A phenylalanine in a loop, with an aspartate on one side and a tyrosine on the other, marks the site considered here on the YubB ferredoxin-like domain-containing protein from Mucilaginibacter. Nothing has been tested at the bench: every structure and every effect on binding is a model's prediction.

Target sequence: MPNWCANSVVFFAAEDRLGMIRDLFTDIQQKQEVDGRYHLPDFAVSEGFMRDIVLEPGCITFTTRSSPNISLLAEIADHYDAAFVNRYMEIGDGLYGEARYDFYMLTITDLDQEELRAAICYDPQKRDYPYGEQVFEYEGDLLDHILDQKIAQKSDTDIYQRLR

Starting binder, an 82-residue minibinder: MKRTIKVIGNPKFVLLPDGVRAIDFEGEIDGKPRRARLMPKGHPDENAIHILDEDGNPVEVVPITRDERKELAKALNEAAAQ

Here is the predicted structure of the unmutated complex.
């Protein structure tokens, strides 16, 4: 029913710039709590919003409508001279992927529906997800594993992508 | 004197044995053609390039400023688009 996309972003930069990025997300989170409106950074030209911002150790999580807002993340990264990796999922439409941004270049890796359907098998008796000779307690861990395998199998030319 | 670093061409992403994702390219460093590597942001050598030998092993580290890194990254992106 809802078309909410979950996002988990890790930024890479010098420590002071990482601190500034986290301060930006804290400021947006607090403004939204105060006035009930969506906010974007003052420098952003991208449209959209970020809901349910949570600053965790090592990452920042938030939700977007339908798909990740990679243009916004790239603007933030460029503003603070940073790179990022964003993992995103939208359960209803089977969207699972990773966007990596550095060198002004964007690398997107998505799992398609056939990969998801072929791989995801829930065992209701054991309450886990068997996959080959491995077993995962949570679907998200299985999806991360499959995505990691796909990324590791890419050639140098397949990894190479331009910002869209 | 300031060192000169230019992108000649052939940018390629490489996955190094330690899991680092870098970009290799053909460069002109101080007027000489050299194979080079730009490290990702967050890496200890992000504000440097590695000069590579014929086997792709780093043999020299050349510091660069943040602005020089930005210009190199833009040049690499442009070269890759061709």
């Amino acid at each position: 029913m809802p078309n909410w996309c979950a996002n988990s972003v890790v930024f890479f930069a010098a420590e002071d710039r990482l601190g500034m990025i986290r301060d930006l997300f804290t400021d947006i989170q607090q403004k939204q709590e105060v006035d009930g409106r969506y906010h974007l950074p003052d420098f952003a030209v991208s449209e959209g919003f970020m809901r349910d911002i949570v600053l965790e150790p090592g990452c920042i999580t938030f939700t977007t409508r339908s798909s990740p807002n990679i243009s916004l993340l790239a603007e933030i990264a460029d503003h603070y001279d940073a790179a990022f990796v964003n993992r995103y999922m939208e359960i209803g439409d089977g969207l699972y992927g990773e966007a990596r941004y550095d060198f002004y270049m964007l690398t997107i890796t998505d799992l398609d529906q056939e990969e998801l359907r072929a791989a995801i098998c829930y065992d209701p008796q054991k309450r886990d997800y068997p996959y080959g000779e491995q077993v995962f307690e949570y679907e998200g861990d299985l999806l991360d594993h499959i995505l990691d395998q796909k990324i590791a199998q890419k050639s140098d030319t397949d990894i190479y992508q331009r910002l869209r | 004197m300031k060192r000169t670093i230019k992108v000649i061409g052939n940018p390629k992403f490489v996955l190094l044995p330690d899991g680092v994702r870098a970009i290799d390219f053909e460069g002109e460093i101080d007027g000489k053609p050299r194979r080079a590597r730009l490290m990702p942001k967050g890496h200890p050598d992000e504000n440097a390039i590695h000069i590579l030998d014929e086997d792709g092993n780093p043999v020299e580290v050349v510091p660069i400023t943040r602005d020089e890194r930005k210009e190199l990254a833009k040049a690499l992106n442009e070269a890759a688009a061709q």

That phenylalanine is the target's Phe103. In the starting model, it meets the binder's Phe13, Ile23 and Leu38, all on strands, and Arg69 and Ala73 on the helix. The binder's Lys41 and Arg66 form salt bridges with the target's Asp81. Each variant is made from the running best and compared with it, and all substitutions are in the binder.

## Variant 1: positions 13, 66 and 81

F13V+R66D+A81V is predicted to bind worse than the start. The binder's Phe13 lies against the target's Phe103, Met105 and Tyr160, whereas the shorter valine keeps only Tyr160, adding a backbone hydrogen bond. Aspartate at 66 gives up the salt bridge to the target's Asp81, and valine at 81 meets the target's Arg162 as alanine does. Lost nonpolar cover and lost charge pairing are both plausible causes.

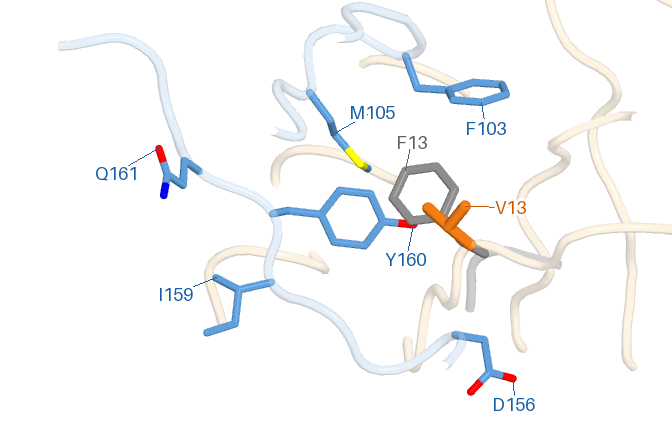
F13V near the target's Phe103, Met105 and Tyr160, with the old side chain gray, the new one orange and target residues blue. These views use one predicted model apiece and draw its polar contacts as dashes; the discussion ignores those that don't recur across predictions.

## Variant 2: positions 15, 39 and 73

With L15H+M39K+A73S, the modelled interaction gets stronger, and this becomes the running best. Serine, still small, retains alanine's place against the target's Phe103 and Tyr104. Positions 15 and 39 only graze the target before and after. Elsewhere, the binder's Arg21 gains a hydrogen bond to the target's Thr107, while its Lys41 loses one to the backbone of target Ala82. No single substitution can be credited.

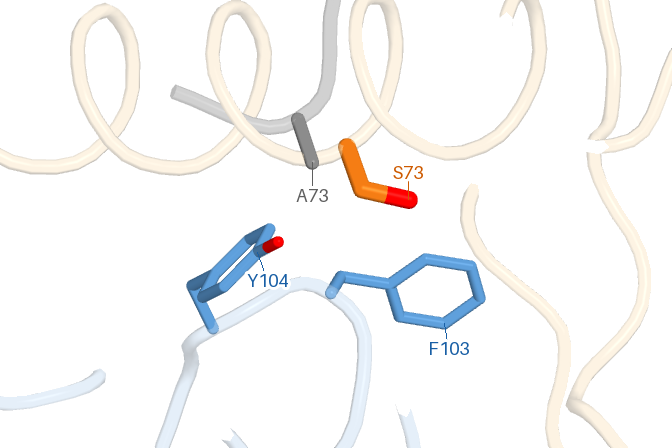
A73S beside the target's Phe103 and Tyr104.

## Variant 3: positions 40, 77 and 81

P40K+N77Y+A81W is strongly disfavored by the calculation, which cannot place the binder reliably. In the running best, the binder's Asn77 already lies against the target's Tyr104, Met105 and Arg162, and its Ala81 also meets Arg162. Two large rings may crowd this face of the helix, though removing a loop proline could matter too.

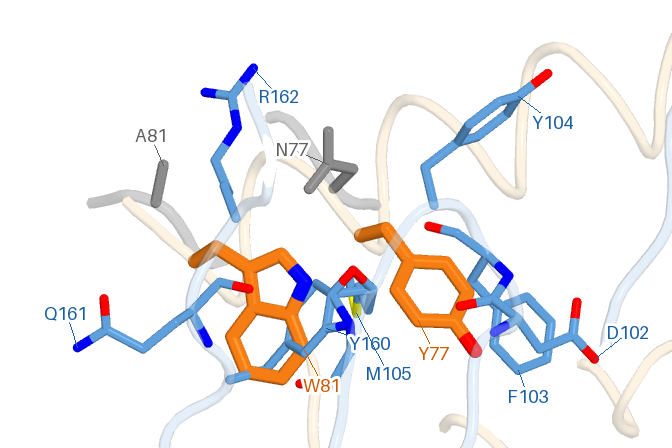
N77Y and A81W laid onto the earlier design's pose, near the target's Tyr104, Met105 and Arg162.

## Variant 4: positions 13, 39 and 70

F13Y+K39V+K70M gives a predicted loss. Tyrosine at 13 keeps the target's Phe103 but leaves Met105, while the contacts at 39 and 70 are little altered. The binder settles differently, losing the hydrogen bonds from its Arg21 to target Thr107 and from its Lys41 backbone to target Asp102. The added hydroxyl may suit this nonpolar patch poorly, but it is not tested alone.

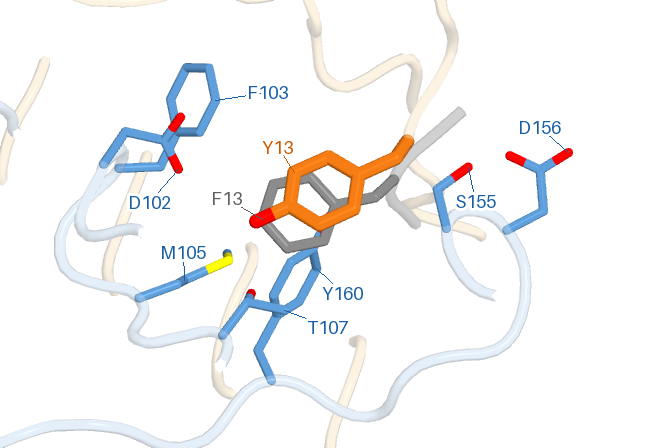
F13Y with the target's Phe103, Met105 and Thr107.

## Variant 5: positions 13, 66 and 76

F13W+R66S+L76K is far inferior by the score, and no dependable model of the complex emerges. Tryptophan needs more room than phenylalanine against the target's Phe103 and Met105, and lysine puts a charge where the binder's Leu76 skirts the same nonpolar pair. Either could be disruptive, as could losing the arginine at 66.

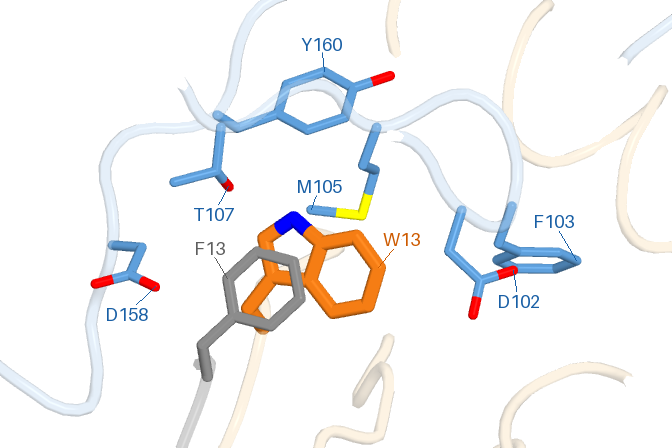
F13W near the target's Phe103, Met105 and Tyr160.

## Variant 6: position 77

N77A is predicted to bind better and is carried forward. Asparagine contacts the target's Tyr104, Met105 and Arg162; alanine keeps Tyr104 and makes a hydrogen bond to Arg162 through its backbone. Here the gain belongs to one substitution. Alanine favors a helix more than asparagine does, and it spares a polar amide from partial burial, either of which may explain the result.

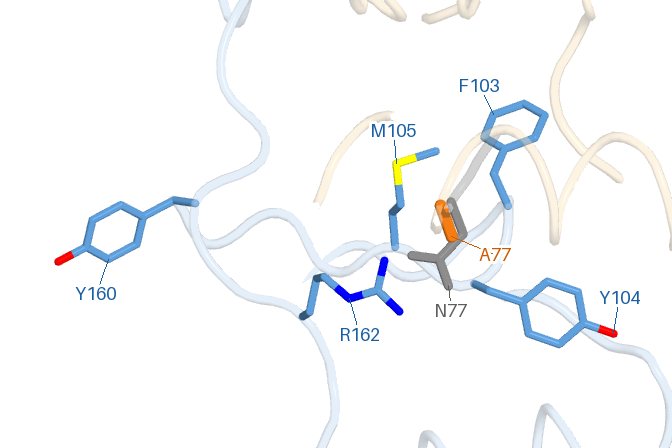
N77A among the target's Tyr104, Met105 and Arg162.

## Variant 7: positions 23, 41 and 70

I23V+K41P+K70R brings a large predicted loss. The binder's Lys41 lies along the target's Phe12, Ala82 and Ala83, pairs with Asp81 and hydrogen-bonds to Asp102 through its backbone. Proline, with neither a charge nor a backbone NH, keeps only the alanines. Valine at 23 no longer reaches the target's Met105, and the binder's Arg69 loses its salt bridge to target Asp102. A new bridge from arginine at 70 to target Asp81 evidently does not compensate.

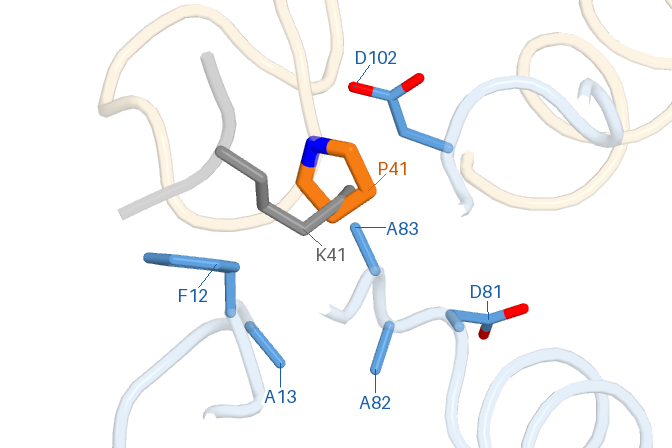
K41P beside the target's Asp81, Ala82, Ala83 and Asp102.

## Variant 8: positions 23, 42 and 73

For I23V+G42N+S73I, the modelled interaction gets much weaker, and the binder's placement becomes uncertain. Its Ser73 sits directly against the target's Phe103 and Tyr104, where a branched isoleucine may not fit. Shortening the binder's Ile23 and replacing its flexible loop residue Gly42 are other possible causes.

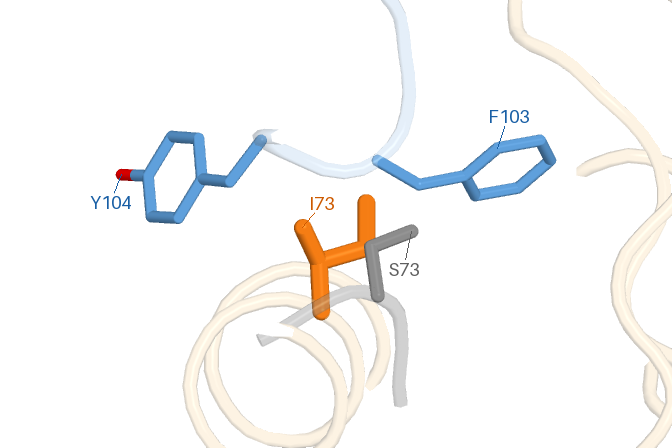
S73I next to the target's Phe103 and Tyr104.

## Variant 9: positions 38, 40 and 66

L38Y+P40F+R66Q is predicted to bind much worse, with no trustworthy arrangement of the two chains. The binder's Leu38 rests against the target's Phe103, and its Pro40 just brushes Asp102 and Phe103. Two added rings may overfill the space around this target loop. The change at 66 also removes a positive charge, so the cause remains open.

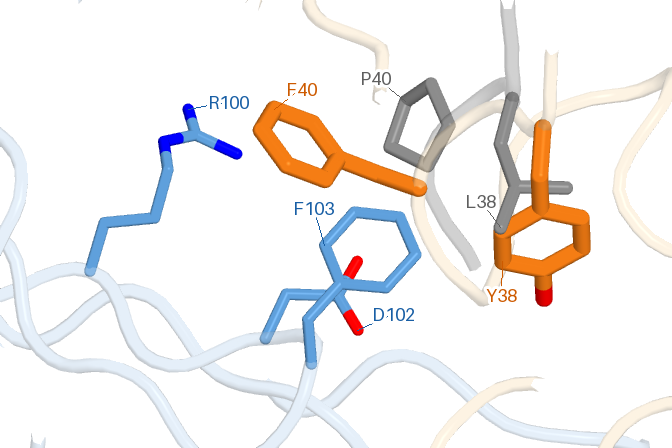
P40F and L38Y near the target's Arg100, Asp102 and Phe103.

## Variant 10: positions 13, 69 and 77

The calculation heavily disfavors F13H+R69K+A77G and again leaves the binding geometry unresolved. Histidine is more polar than the phenylalanine that covers the target's Phe103 and Met105. Lysine keeps the charge that pairs with target Asp102 but has less reach than arginine. Glycine removes the methyl group beside target Tyr104 and may loosen the helix.

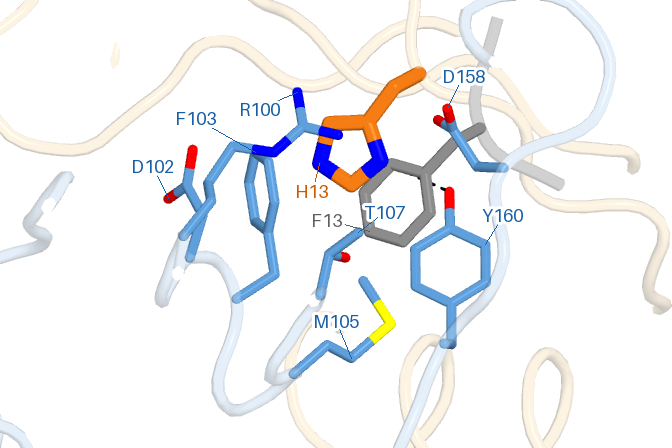
F13H near the target's Phe103, Met105 and Asp158.

## Variant 11: positions 13, 23 and 74

F13H+I23L+K74V is far inferior by the score. Histidine keeps the target's Phe103 but exchanges Met105 for Asp158. Leucine at 23 and valine at 74 preserve their predecessors' partners, while the binder's Ala77 loses its hydrogen bond to target Arg162. Poorer nonpolar cover at 13 and a helix less tolerant of valine are reasonable suspects, though these modest contact changes hardly explain so large a drop.

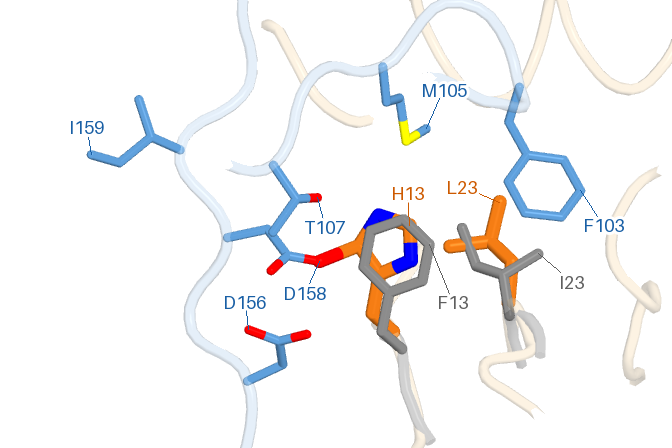
F13H and I23L with the target's Phe103, Met105 and Asp158.

## Variant 12: positions 11, 70 and 80

With P11Q+K70V+A80W, the modelled interaction gets weaker. Tryptophan makes fuller contact with the target's Met105 than alanine does, valine at 70 stays against target Tyr104, and position 11 has no persistent partner either way. However, the binder's Lys41 loses target Phe12, and its Ala77 loses the hydrogen bond to target Arg162. Added contact in one place may come at a cost in others.

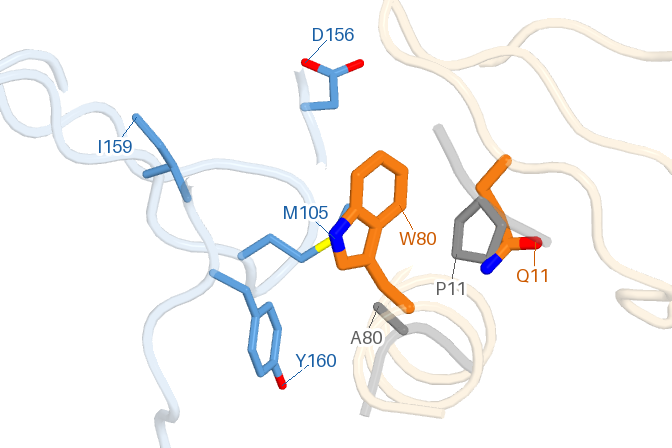
A80W and P11Q with the target's Met105, Ile159 and Tyr160.

## Variant 13: positions 11, 70 and 77

P11M+K70R+A77V produces a large predicted loss. Valine at 77 adds contact with the target's Met105 but forfeits the backbone hydrogen bond to Arg162, and the binder's Arg69 leaves target Phe103. Arginine at 70 keeps target Tyr104, and methionine at 11 scarcely reaches Tyr160. Valine's bulk and low helix preference may be responsible, consistent with the gain from alanine here.

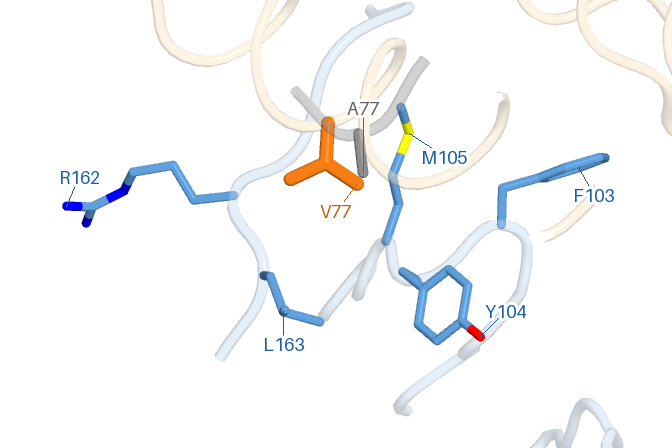
A77V among the target's Tyr104, Met105 and Arg162.

## Variant 14: positions 13, 21 and 41

F13L+R21W+K41L is predicted to bind far worse. Leucine at 41 preserves lysine's nonpolar contacts and the backbone bond to target Asp102, but cannot pair with Asp81. The binder's Lys70 takes up that salt bridge and leaves target Tyr104. Tryptophan at 21 reaches the target's Ile151 and Lys154 but loses the hydrogen bond to Thr107, and leucine at 13 leaves Met105. As with proline, the result suggests that charge matters at 41, without isolating it.

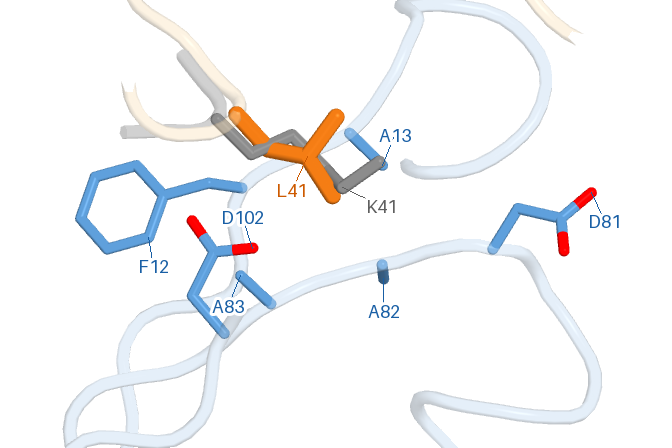
K41L beside the target's Phe12, Asp81 and Asp102.

## Variant 15: position 40

P40L is disfavored by the calculation. Proline only skims the target's Asp102 and Phe103, whereas leucine presses against both and against Arg100. Meanwhile, the binder's Arg21 loses target Thr107 and its Ile23 loses Met105. This single substitution shows that more local contact need not help; proline probably holds the loop in a useful shape or simply fits the space better.

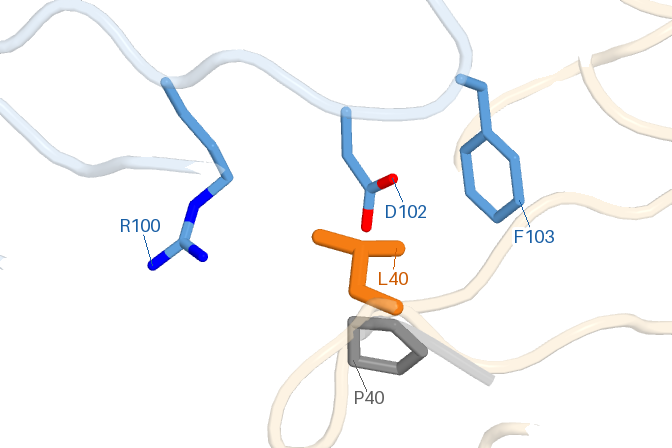
P40L against the target's Arg100, Asp102 and Phe103.

## Variant 16: positions 15, 22 and 69

H15L+A22E+R69V is superior by the score and becomes the running best. Restoring leucine at 15 gives up a hydrogen bond to the backbone of target Ile151, and glutamate at 22 only grazes target Phe103. Valine at 69 loses arginine's salt bridge to target Asp102 and its contact with Phe103.

The binder repositions, however, and its Arg21 leaves target Thr107 to pair with Asp102. Its Gly19 backbone hydrogen-bonds to target Arg100 and its Val20 meets target Phe12, while its Phe13 leaves Phe103. The gain seems to come from this rearrangement, which cannot be assigned to one substitution.

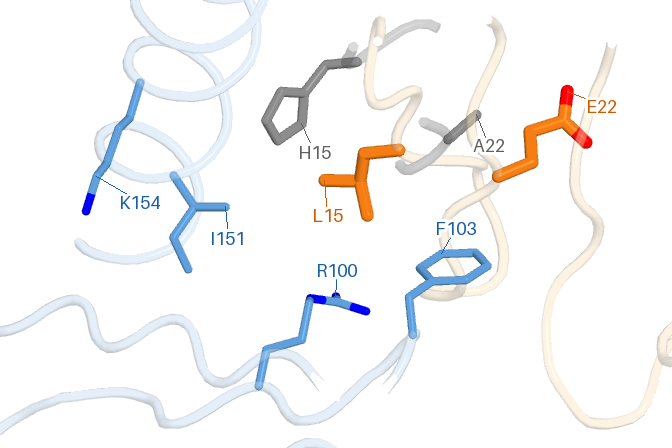
H15L and A22E with the target's Arg100, Phe103 and Ile151.

## The resulting design

Variant 16 is the overall best and is predicted to bind far better than the start, with a confidently modelled interface. It carries A22E+M39K+R69V+A73S+N77A.

Final sequence: MKRTIKVIGNPKFVLLPDGVREIDFEGEIDGKPRRARLKPKGHPDENAIHILDEDGNPVEVVPITRDEVKELSKALAEAAAQ

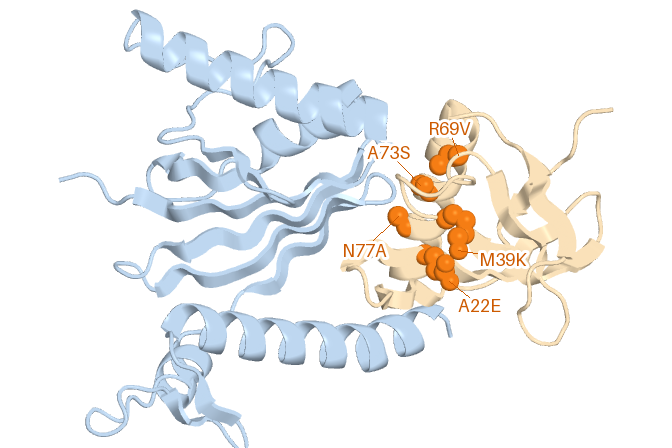
The whole final complex, with the target pale blue, the binder pale orange and side chains that differ from the start as orange spheres.

## What the target wants

The predictions favor nonpolar cover for the target's Phe103 and Met105. The binder's Ile23 and Leu38 lie against Phe103, and its Phe13 against Met105. Every variant replacing Phe13 fares worse, although each has other substitutions. On the helix, small residues are favored: Ser73 against target Phe103 and Ala77 against Met105, with Lys70 alongside Tyr104. Alanine at 77 is the only gain traced to a single substitution.

Around this patch, the models favor positive partners for the target's acids. The binder's Lys41 and Arg66 pair with Asp81, and its Arg21 with Asp102, a role that need not fall to position 69. In return, the binder's Glu46 pairs with the target's Arg17.

The calculations argue for keeping proline at binder position 40. Less directly, they argue against removing the charge at 41, placing bulky or branched side chains at 73 and 77, and adding large rings merely to enlarge the interface.